User: The target is a Myb/SANT-like domain-containing protein from Salvia splendens.

Target sequence: MNPNFKAQHEYFYHDGWTPEMDSIILSSLLREKKAHNFEGIVIPVEFLYEAEATLEEDIGVRVNRDDIYNRLLFLERRYRSFKGIVEHAGTRWDKPSNKVFASEKTWAALLKASEFLGAYIVDGEPEYKQMQMMFGGEGLQLENNEDVITIFDTTLEAEFDDTMCSGKAHVTG

Starting nanobody, numbered sequentially along its chain: QVQLVESGGGLVQAGGSLRLSCAASGSISSIYIMGWYRQAPGKQRELVAAIRSNGRIKYADSVKGRFTLSRDNAKNTVYLQMNSLKPEDTAVYYCNVLSGNRYWGQGTQVTVSS

Folding the sequences together gives this model.
């Protein structure tokens, strides 16, 4: 009964970061994109400053633009990781429960390639809907980042995405 | 379309002051962000100060307390008062509007001599 697995919050929330902060950052950026009918692909720094202000105004948290930028790198890693899991052969994402079902063999293979994927064994990505709107397709990119894929800088994540997008035994939607 | 015309740049001694102005014309949404970026040789363009349509202003940490952004809504013009200028403030300063798209002025040179 006492599993050696880390709980999802142990993967996601350290150095004072909370689920509420992540939700506010993502919703603030999406609200700014919509409000300005923004058509660019690089996140304007003005949107990061608005997220900074919103965190302070709404929950009294002071983080600067650079901290928000670094958090967004991590949120994008979470997005790409979860997307890779749900697109992997042998997984089934149950959207109502936000859980991914797979055999122990499939999970063992995923975890062997990346320990971080352990964050999703019990529960899916809590911010996935907002993350899809923010990072999906081409999505918005962080300033001075030419290649969103390089943010995930692991062979599995790149190889994982290629495998799932190859069309071999790919589940259609 | 939005057109931006900057003025007010020049050469100034360290410790001196300059005032930049930027007049916007064309169609600007009621929701916008307007302000100033700068780019020094060999550096990336960086935000200096921005004002939102709701009046909120944000300054870069490097200029906070020395620069003041203000707006004249009747003229669709923003002003950047730059005090206590330092050689590191030397750059081309670009007016910028974010309203659907991002629009740039042609830039005005500010040179601060030591």
């Amino acid at each position: 009964m006492n599993p050696n697995f880390k709980a999802q919050h142990e993967y996601f929330y350290h150095d004072g970061w909370t689920p509420e902060m992540d939700s506010i950052i993502l919703s603030s950026l999406l609200r700014e994109k919509k409000a300005h009918n923004f058509e660019g692909i690089v996140i304007p720094v003005e949107f990061l400053y608005e997220a900074e202000a919103t965190l302070e105004e709404d929950i009294g948290v002071r983080v600067n633009r650079d901290d928000i930028y670094n958090r967004l790198l991590f949120l994008e890693r979470r997005y790409r990781s979860f997307k890779g899991i749900v697109e992997h052969a042998g997984t089934r994402w149950d959207k109502p429960s936000n859980k991914v079902f797979a055999s122990e063999k499939t999970w063992a293979a995923l975890l062997k390639a990346s320990e971080f994927l352990g964050a999703y064994i019990v529960d899916g990505e809590p911010e996935y809907k907002q993350m899809q709107m923010m990072f999906g397709g081409e999505g918005l990119q962080l300033e001075n980042n030419e290649d969103v894929i390089t943010i995930f800088d692991t062979t599995l994540e790149a190889e994982f995405d290629d495998t799932m997008c190859s069309g071999k035994a790919h589940v259609t939607g | 379309q939005v057109q931006l015309v900057e003025s007010g740049g020049g050469l100034v001694q360290a410790g001196g002051s300059l005032r930049l102005s930027c007049a916007a014309s064309g169609s600007i949404s009621s929701i916008y962000i307007m302000g100033w970026y700068r780019q020094a040789p060999g550096k990336q363009r960086e935000l200096v100060a921005a004002i939102r349509s709701n009046g909120r202003i944000k300054y870069a940490d490097s200029v906070k307390g020395r620069f003041t952004l203000s707006r004249d809504n009747a003229k669709n013009t923003v002003y950047l008062q730059m005090n206590s200028l330092k050689p590191e403030d030397t750059a081309v300063y670009y007016c910028n509007v974010l309203s659907g798209n991002r629009y740039w002025g042609q830039g005005t040179q500010v040179t601060v001599s030591s």

Reply: All structures and binding effects here come from computation, not experiment.

User: What does L98S do in the binder's CDR3?

Reply: It is predicted to impair binding severely. L98 nestles among target H36, F38, P44 and F47, whereas the serine mutant cannot be placed reliably. Serine is probably too small and polar for this largely aromatic patch.

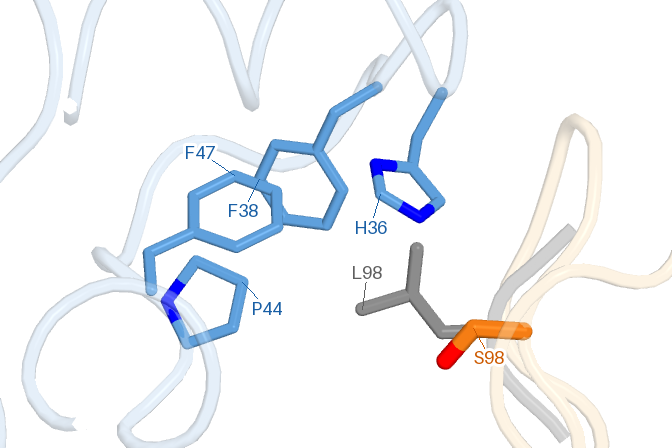
L98S overlaid on the template's pose by target H36, F38, P44 and F47, with the old side chain gray, the new orange and target residues blue. Throughout, dashed lines are the polar contacts of just the one model drawn; a bond that most other predictions lack is treated as absent in the text.

User: What about I31N in CDR1?

Reply: This change is computed to be favorable, and the mutant becomes the template. I31 rests against target A35 and H36; N31 instead hydrogen-bonds to H36 through its backbone. A small, neutral, polar residue may suit this spot better.

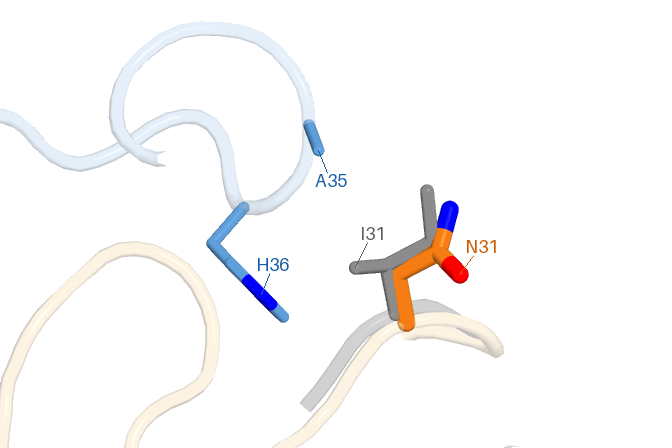
I31N beside target A35 and H36, with the old binder overlaid on the new pose.

User: And L98H?

Reply: It is predicted to be strongly deleterious. Leucine's packing gives way to a complex with no dependable pose. Histidine offers more bulk than serine, but its flat, polar ring is likely a poor substitute for a branched hydrocarbon.

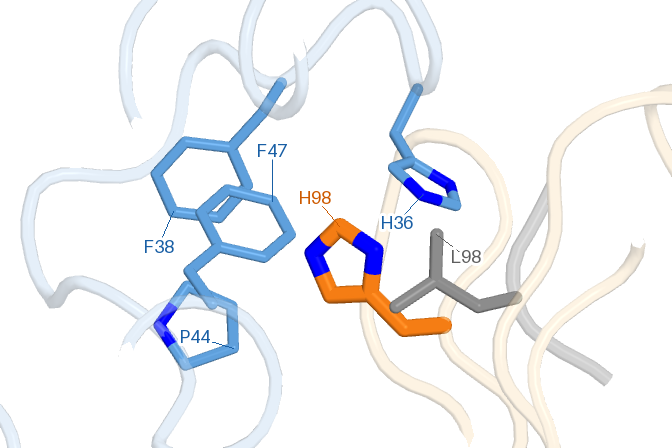
L98H among target H36, F38, P44 and F47.

User: How do I33L in CDR1 and R56M in CDR2 fare together?

Reply: The mutant is expected to be a far weaker binder. In the template, I33 lies against target H36, E46 and F47, and R56 forms a salt bridge with target E50. No convincing pose emerges afterward; altered shape, lost charge or both could be responsible.

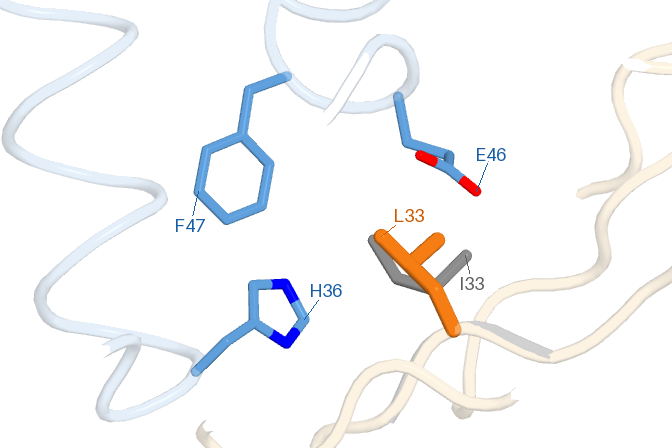
I33L overlaid on the template's pose near target H36, E46 and F47.

User: What happens with N31D plus N101D in CDR3?

Reply: The pair is computed to be unfavorable. D31 keeps the backbone hydrogen bond to target H36, and position 101 has no lasting contact before or after, so the contacts offer no explanation. Added negative charge may be unwelcome near this glutamate-rich surface.

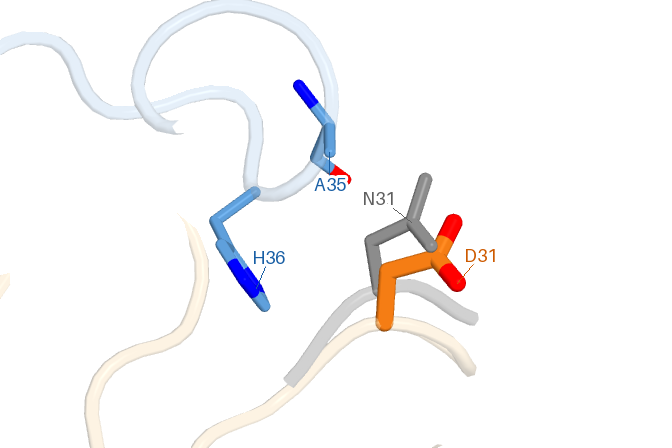
N31D next to target A35 and H36.

User: And a positive charge there, N31K?

Reply: It is predicted to impair binding. K31 retains the backbone bond to target H36 and adds packing against A35, so no lost contact accounts for it. Asparagine's advantage apparently involves more than that bond, and N31 stays.

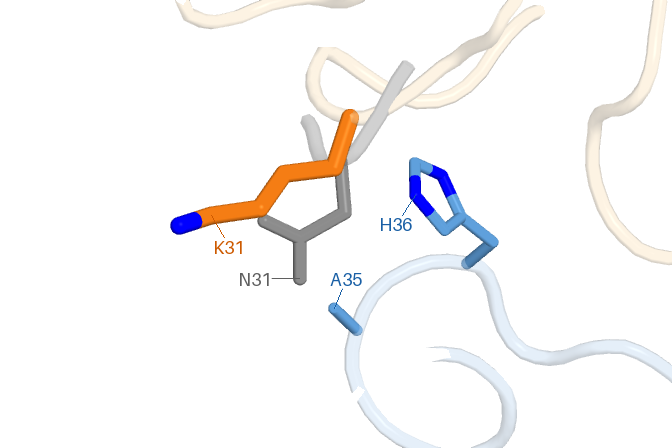
N31K next to target A35 and H36.

User: What about R52K with K58R in CDR2?

Reply: A weaker binder is expected. K52 keeps the salt bridges to target E32 and E50 but loses arginine's packing on E50 and hydrogen bond to the E46 backbone. R58 still meets target Y49 and adds a bridge to E50. The pose shifts, and binder N31 loses its bond to target H36. Preserving charge evidently need not preserve geometry.

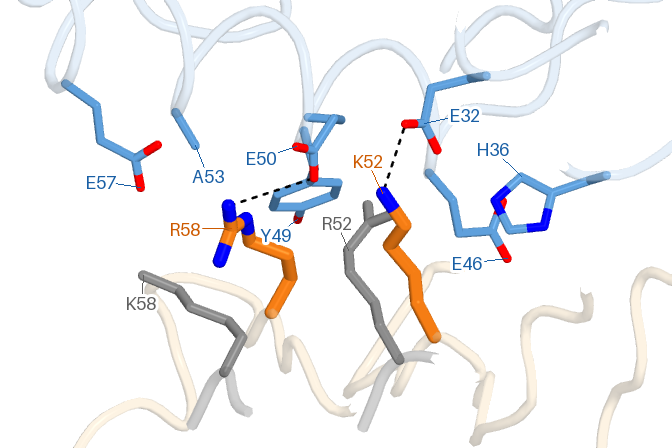
R52K and K58R with target E32, H36, E46, Y49 and E50.

User: What do N101Y and R102T do to CDR3?

Reply: Together they are computed to be highly unfavorable. N101 has no persistent partner, while R102 forms a salt bridge with target E46; the mutant has no trustworthy pose. Losing that bridge is a plausible cause, but the bulky new tyrosine could also contribute.

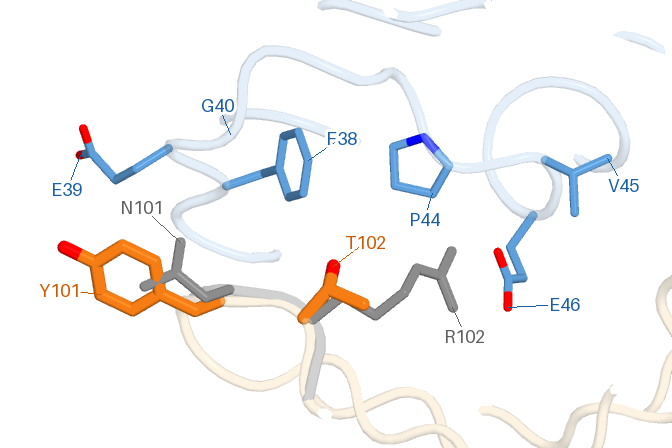
N101Y and R102T overlaid on the template's pose near target F38, E39, P44 and E46.

User: How about L98F?

Reply: It is predicted to be deleterious. F98 touches the same target residues as leucine, H36, F38, P44 and F47, but binder G100 loses its backbone-to-backbone hydrogen bond with H36. The larger ring may preserve hydrophobic contact at the cost of nudging the loop.

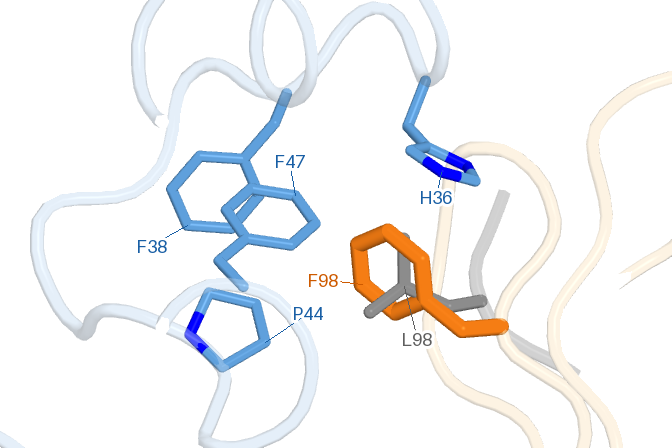
L98F among target H36, F38, P44 and F47.

User: And R102Y alone?

Reply: This change is predicted to be neutral, and the template keeps R102. Tyrosine trades the salt bridge with target E46 for a hydrogen bond to it and packing against P44 and E46. Positive charge seems dispensable here if other contacts compensate.

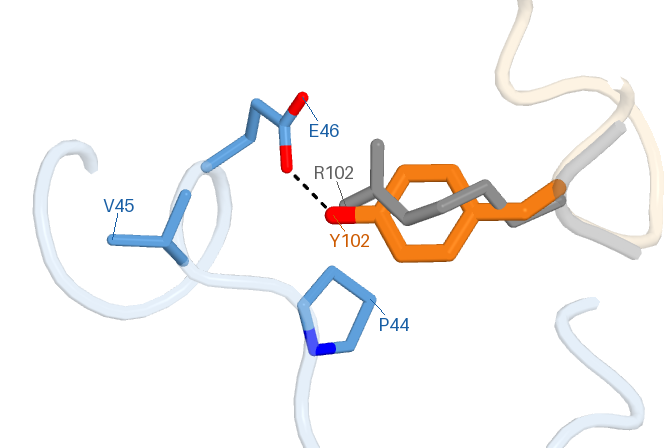
R102Y beside target P44, V45 and E46.

User: What does R52N do?

Reply: It is predicted to improve binding, giving a new template. Arginine's salt bridges to target E32 and E50 give way to hydrogen bonds with E32, H36 and E50. Binder S53 now packs against and hydrogen-bonds to target H36, and binder N54 bonds to E50, although N31 loses its bond to H36. The shorter side chain may let its CDR2 neighbors reach the surface.

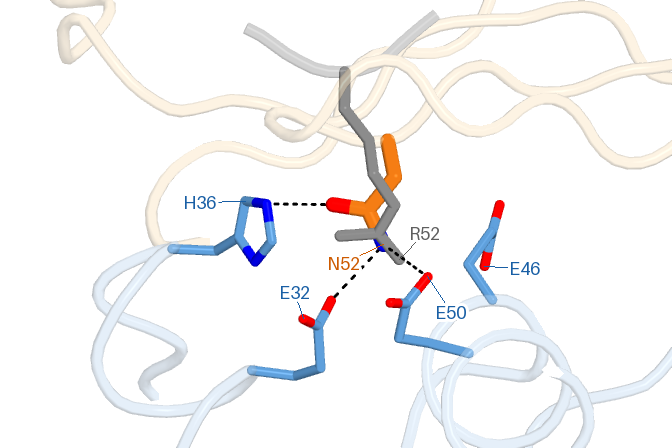
R52N with target E32, H36, E46 and E50.

User: What about N52T?

Reply: A much weaker binder is expected. Threonine holds no stable contact, forfeiting the hydrogen bonds to target E32, H36 and E50, even as binder N31 regains its bond to H36. Its short, branched side chain probably cannot match the reach of asparagine's amide.

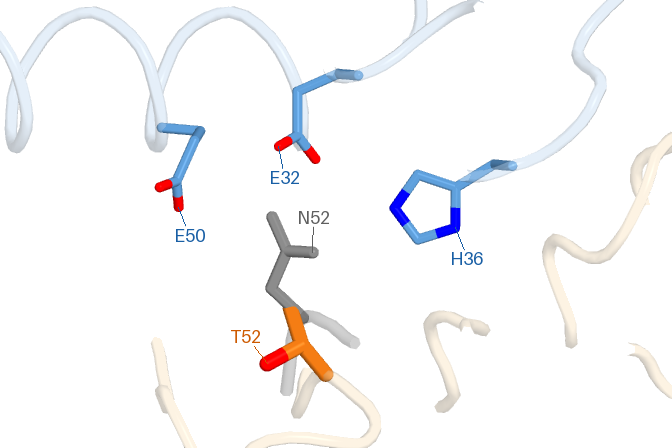
N52T with target E32, H36 and E50.

User: How does CDR2 take A50P with K58L?

Reply: The combination is predicted to impair binding greatly. P50 presses on target E46, which alanine only grazes, and L58 keeps contact with target Y49 but lacks lysine's salt bridge to target E52. The binder shifts, its L47 meeting target V45, while N52 loses its bonds to E32 and H36, and S53 its bond to H36. Proline may distort the loop, though the two changes cannot be separated.

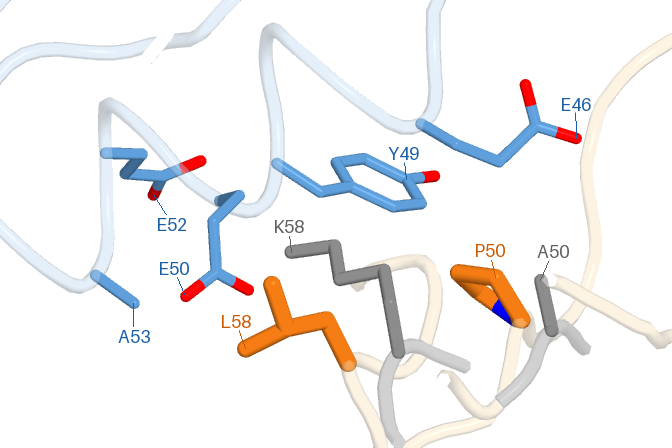
A50P and K58L near target E46, Y49 and E52.

User: And S29N in CDR1 with K58N?

Reply: This pair is predicted to be beneficial, and both changes enter the template. Position 29 only brushes target N37 either way. N58 stays against target Y49 without the salt bridge to target E52, and binder framework residue L47 gains packing on target V45. That packing may help, but neither change can be credited alone.

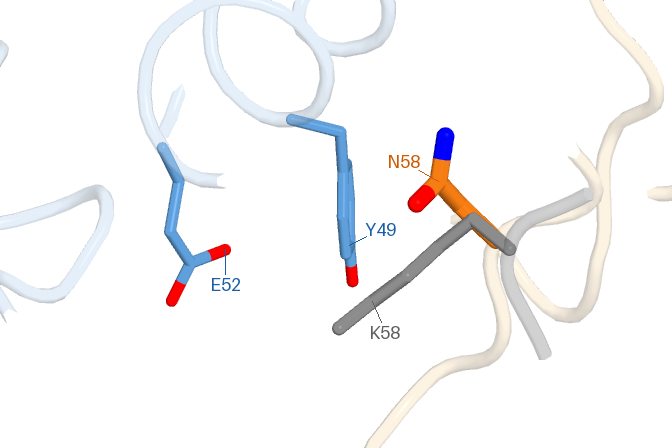
K58N beside target Y49 and E52.

User: What does N54D do in CDR2?

Reply: It is computed to be very unfavorable. A hydrogen bond to target E50 is replaced by two negative charges close together, and binder S53 stops packing on target H36. Aspartate resembles asparagine in shape, but its side chain cannot donate that bond and probably repels the glutamate.

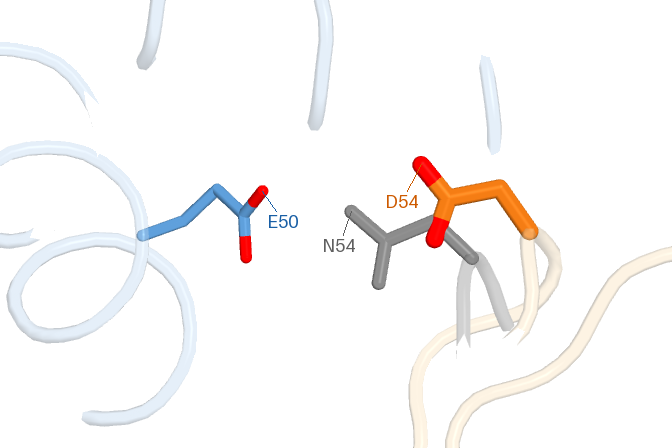
N54D next to target E50.

User: And its neighbor, S53G?

Reply: The change is predicted to be severely deleterious. Serine's hydrogen bond and packing with target H36 dwindle to a glancing touch, and binder N52 loses its bonds to E32 and H36. Binder N31 bonds to H36 again and framework Y37 meets target V45, apparently without compensating. Serine may steady the surrounding network.

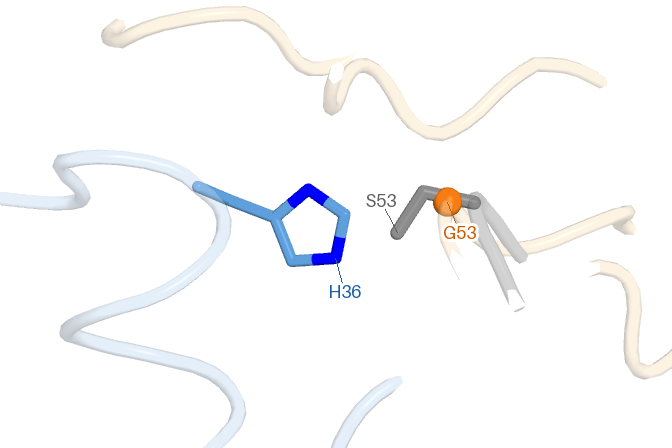
S53G next to target H36.

User: What about I33P with S53R?

Reply: This mutant is expected to be a far weaker binder. P33 keeps contact with target H36 but loses E46 and F47. R53 gives up serine's hydrogen bond, lies against target A35 and H36 and bridges to E32, yet approaches the target's positively charged R31. Binder N52 loses its bonds to E32 and H36, and Y37 its packing on E46. Lost contacts and repulsion may both matter.

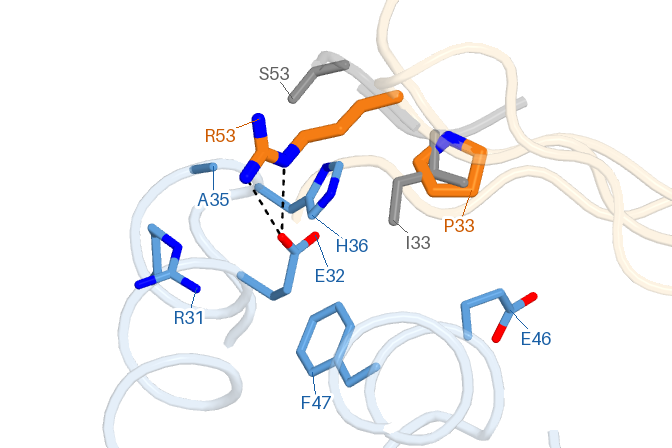
I33P and S53R with target R31, E32, A35, H36, E46 and F47.

User: Which design comes out best overall?

Reply: The one carrying S29N, I31N, R52N and K58N. It is expected to be a much stronger binder than the starting nanobody, though confidence in its modelled interface is moderate.

Final sequence: QVQLVESGGGLVQAGGSLRLSCAASGSINSNYIMGWYRQAPGKQRELVAAINSNGRINYADSVKGRFTLSRDNAKNTVYLQMNSLKPEDTAVYYCNVLSGNRYWGQGTQVTVSS

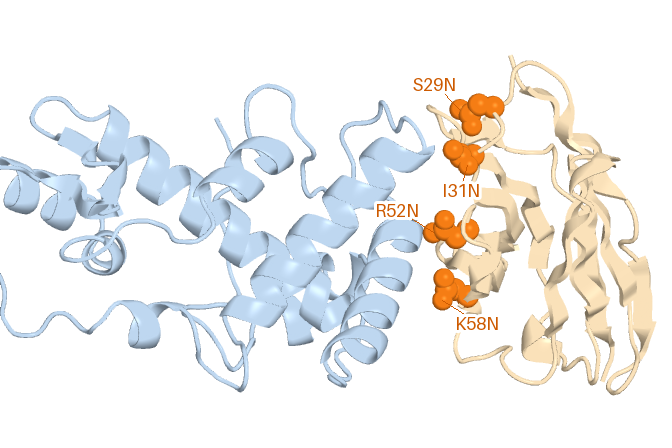
The final complex, with the target pale blue, the binder pale orange and side chains that differ from the start as orange spheres.

User: What does this target want from a binder?

Reply: The predictions favor compact, neutral hydrogen-bonding side chains in CDR2: N52, S53 and N54, facing target E32, H36 and E50. They also favor leucine at binder position 98, against target F38 and P44. Binder I33 packs on target H36, E46 and F47, and R56 bridges to target E50 and E57, though neither is changed in isolation.

Around these, binder Y37 and R102 engage target E46, with tyrosine serving about equally at 102. Binder L47 and N58 cover target Y49, and the G100 backbone pairs with target H36 and E39. Asparagine is preferred to isoleucine or lysine at binder position 31.

The predictions disfavor an acidic residue at binder position 54, polar or aromatic replacements for L98, threonine at 52 and glycine at 53. Both proline-containing pairs also fare poorly. Although the site is acidic, a well-fitted hydrogen-bond network appears to count for more than extra salt bridges.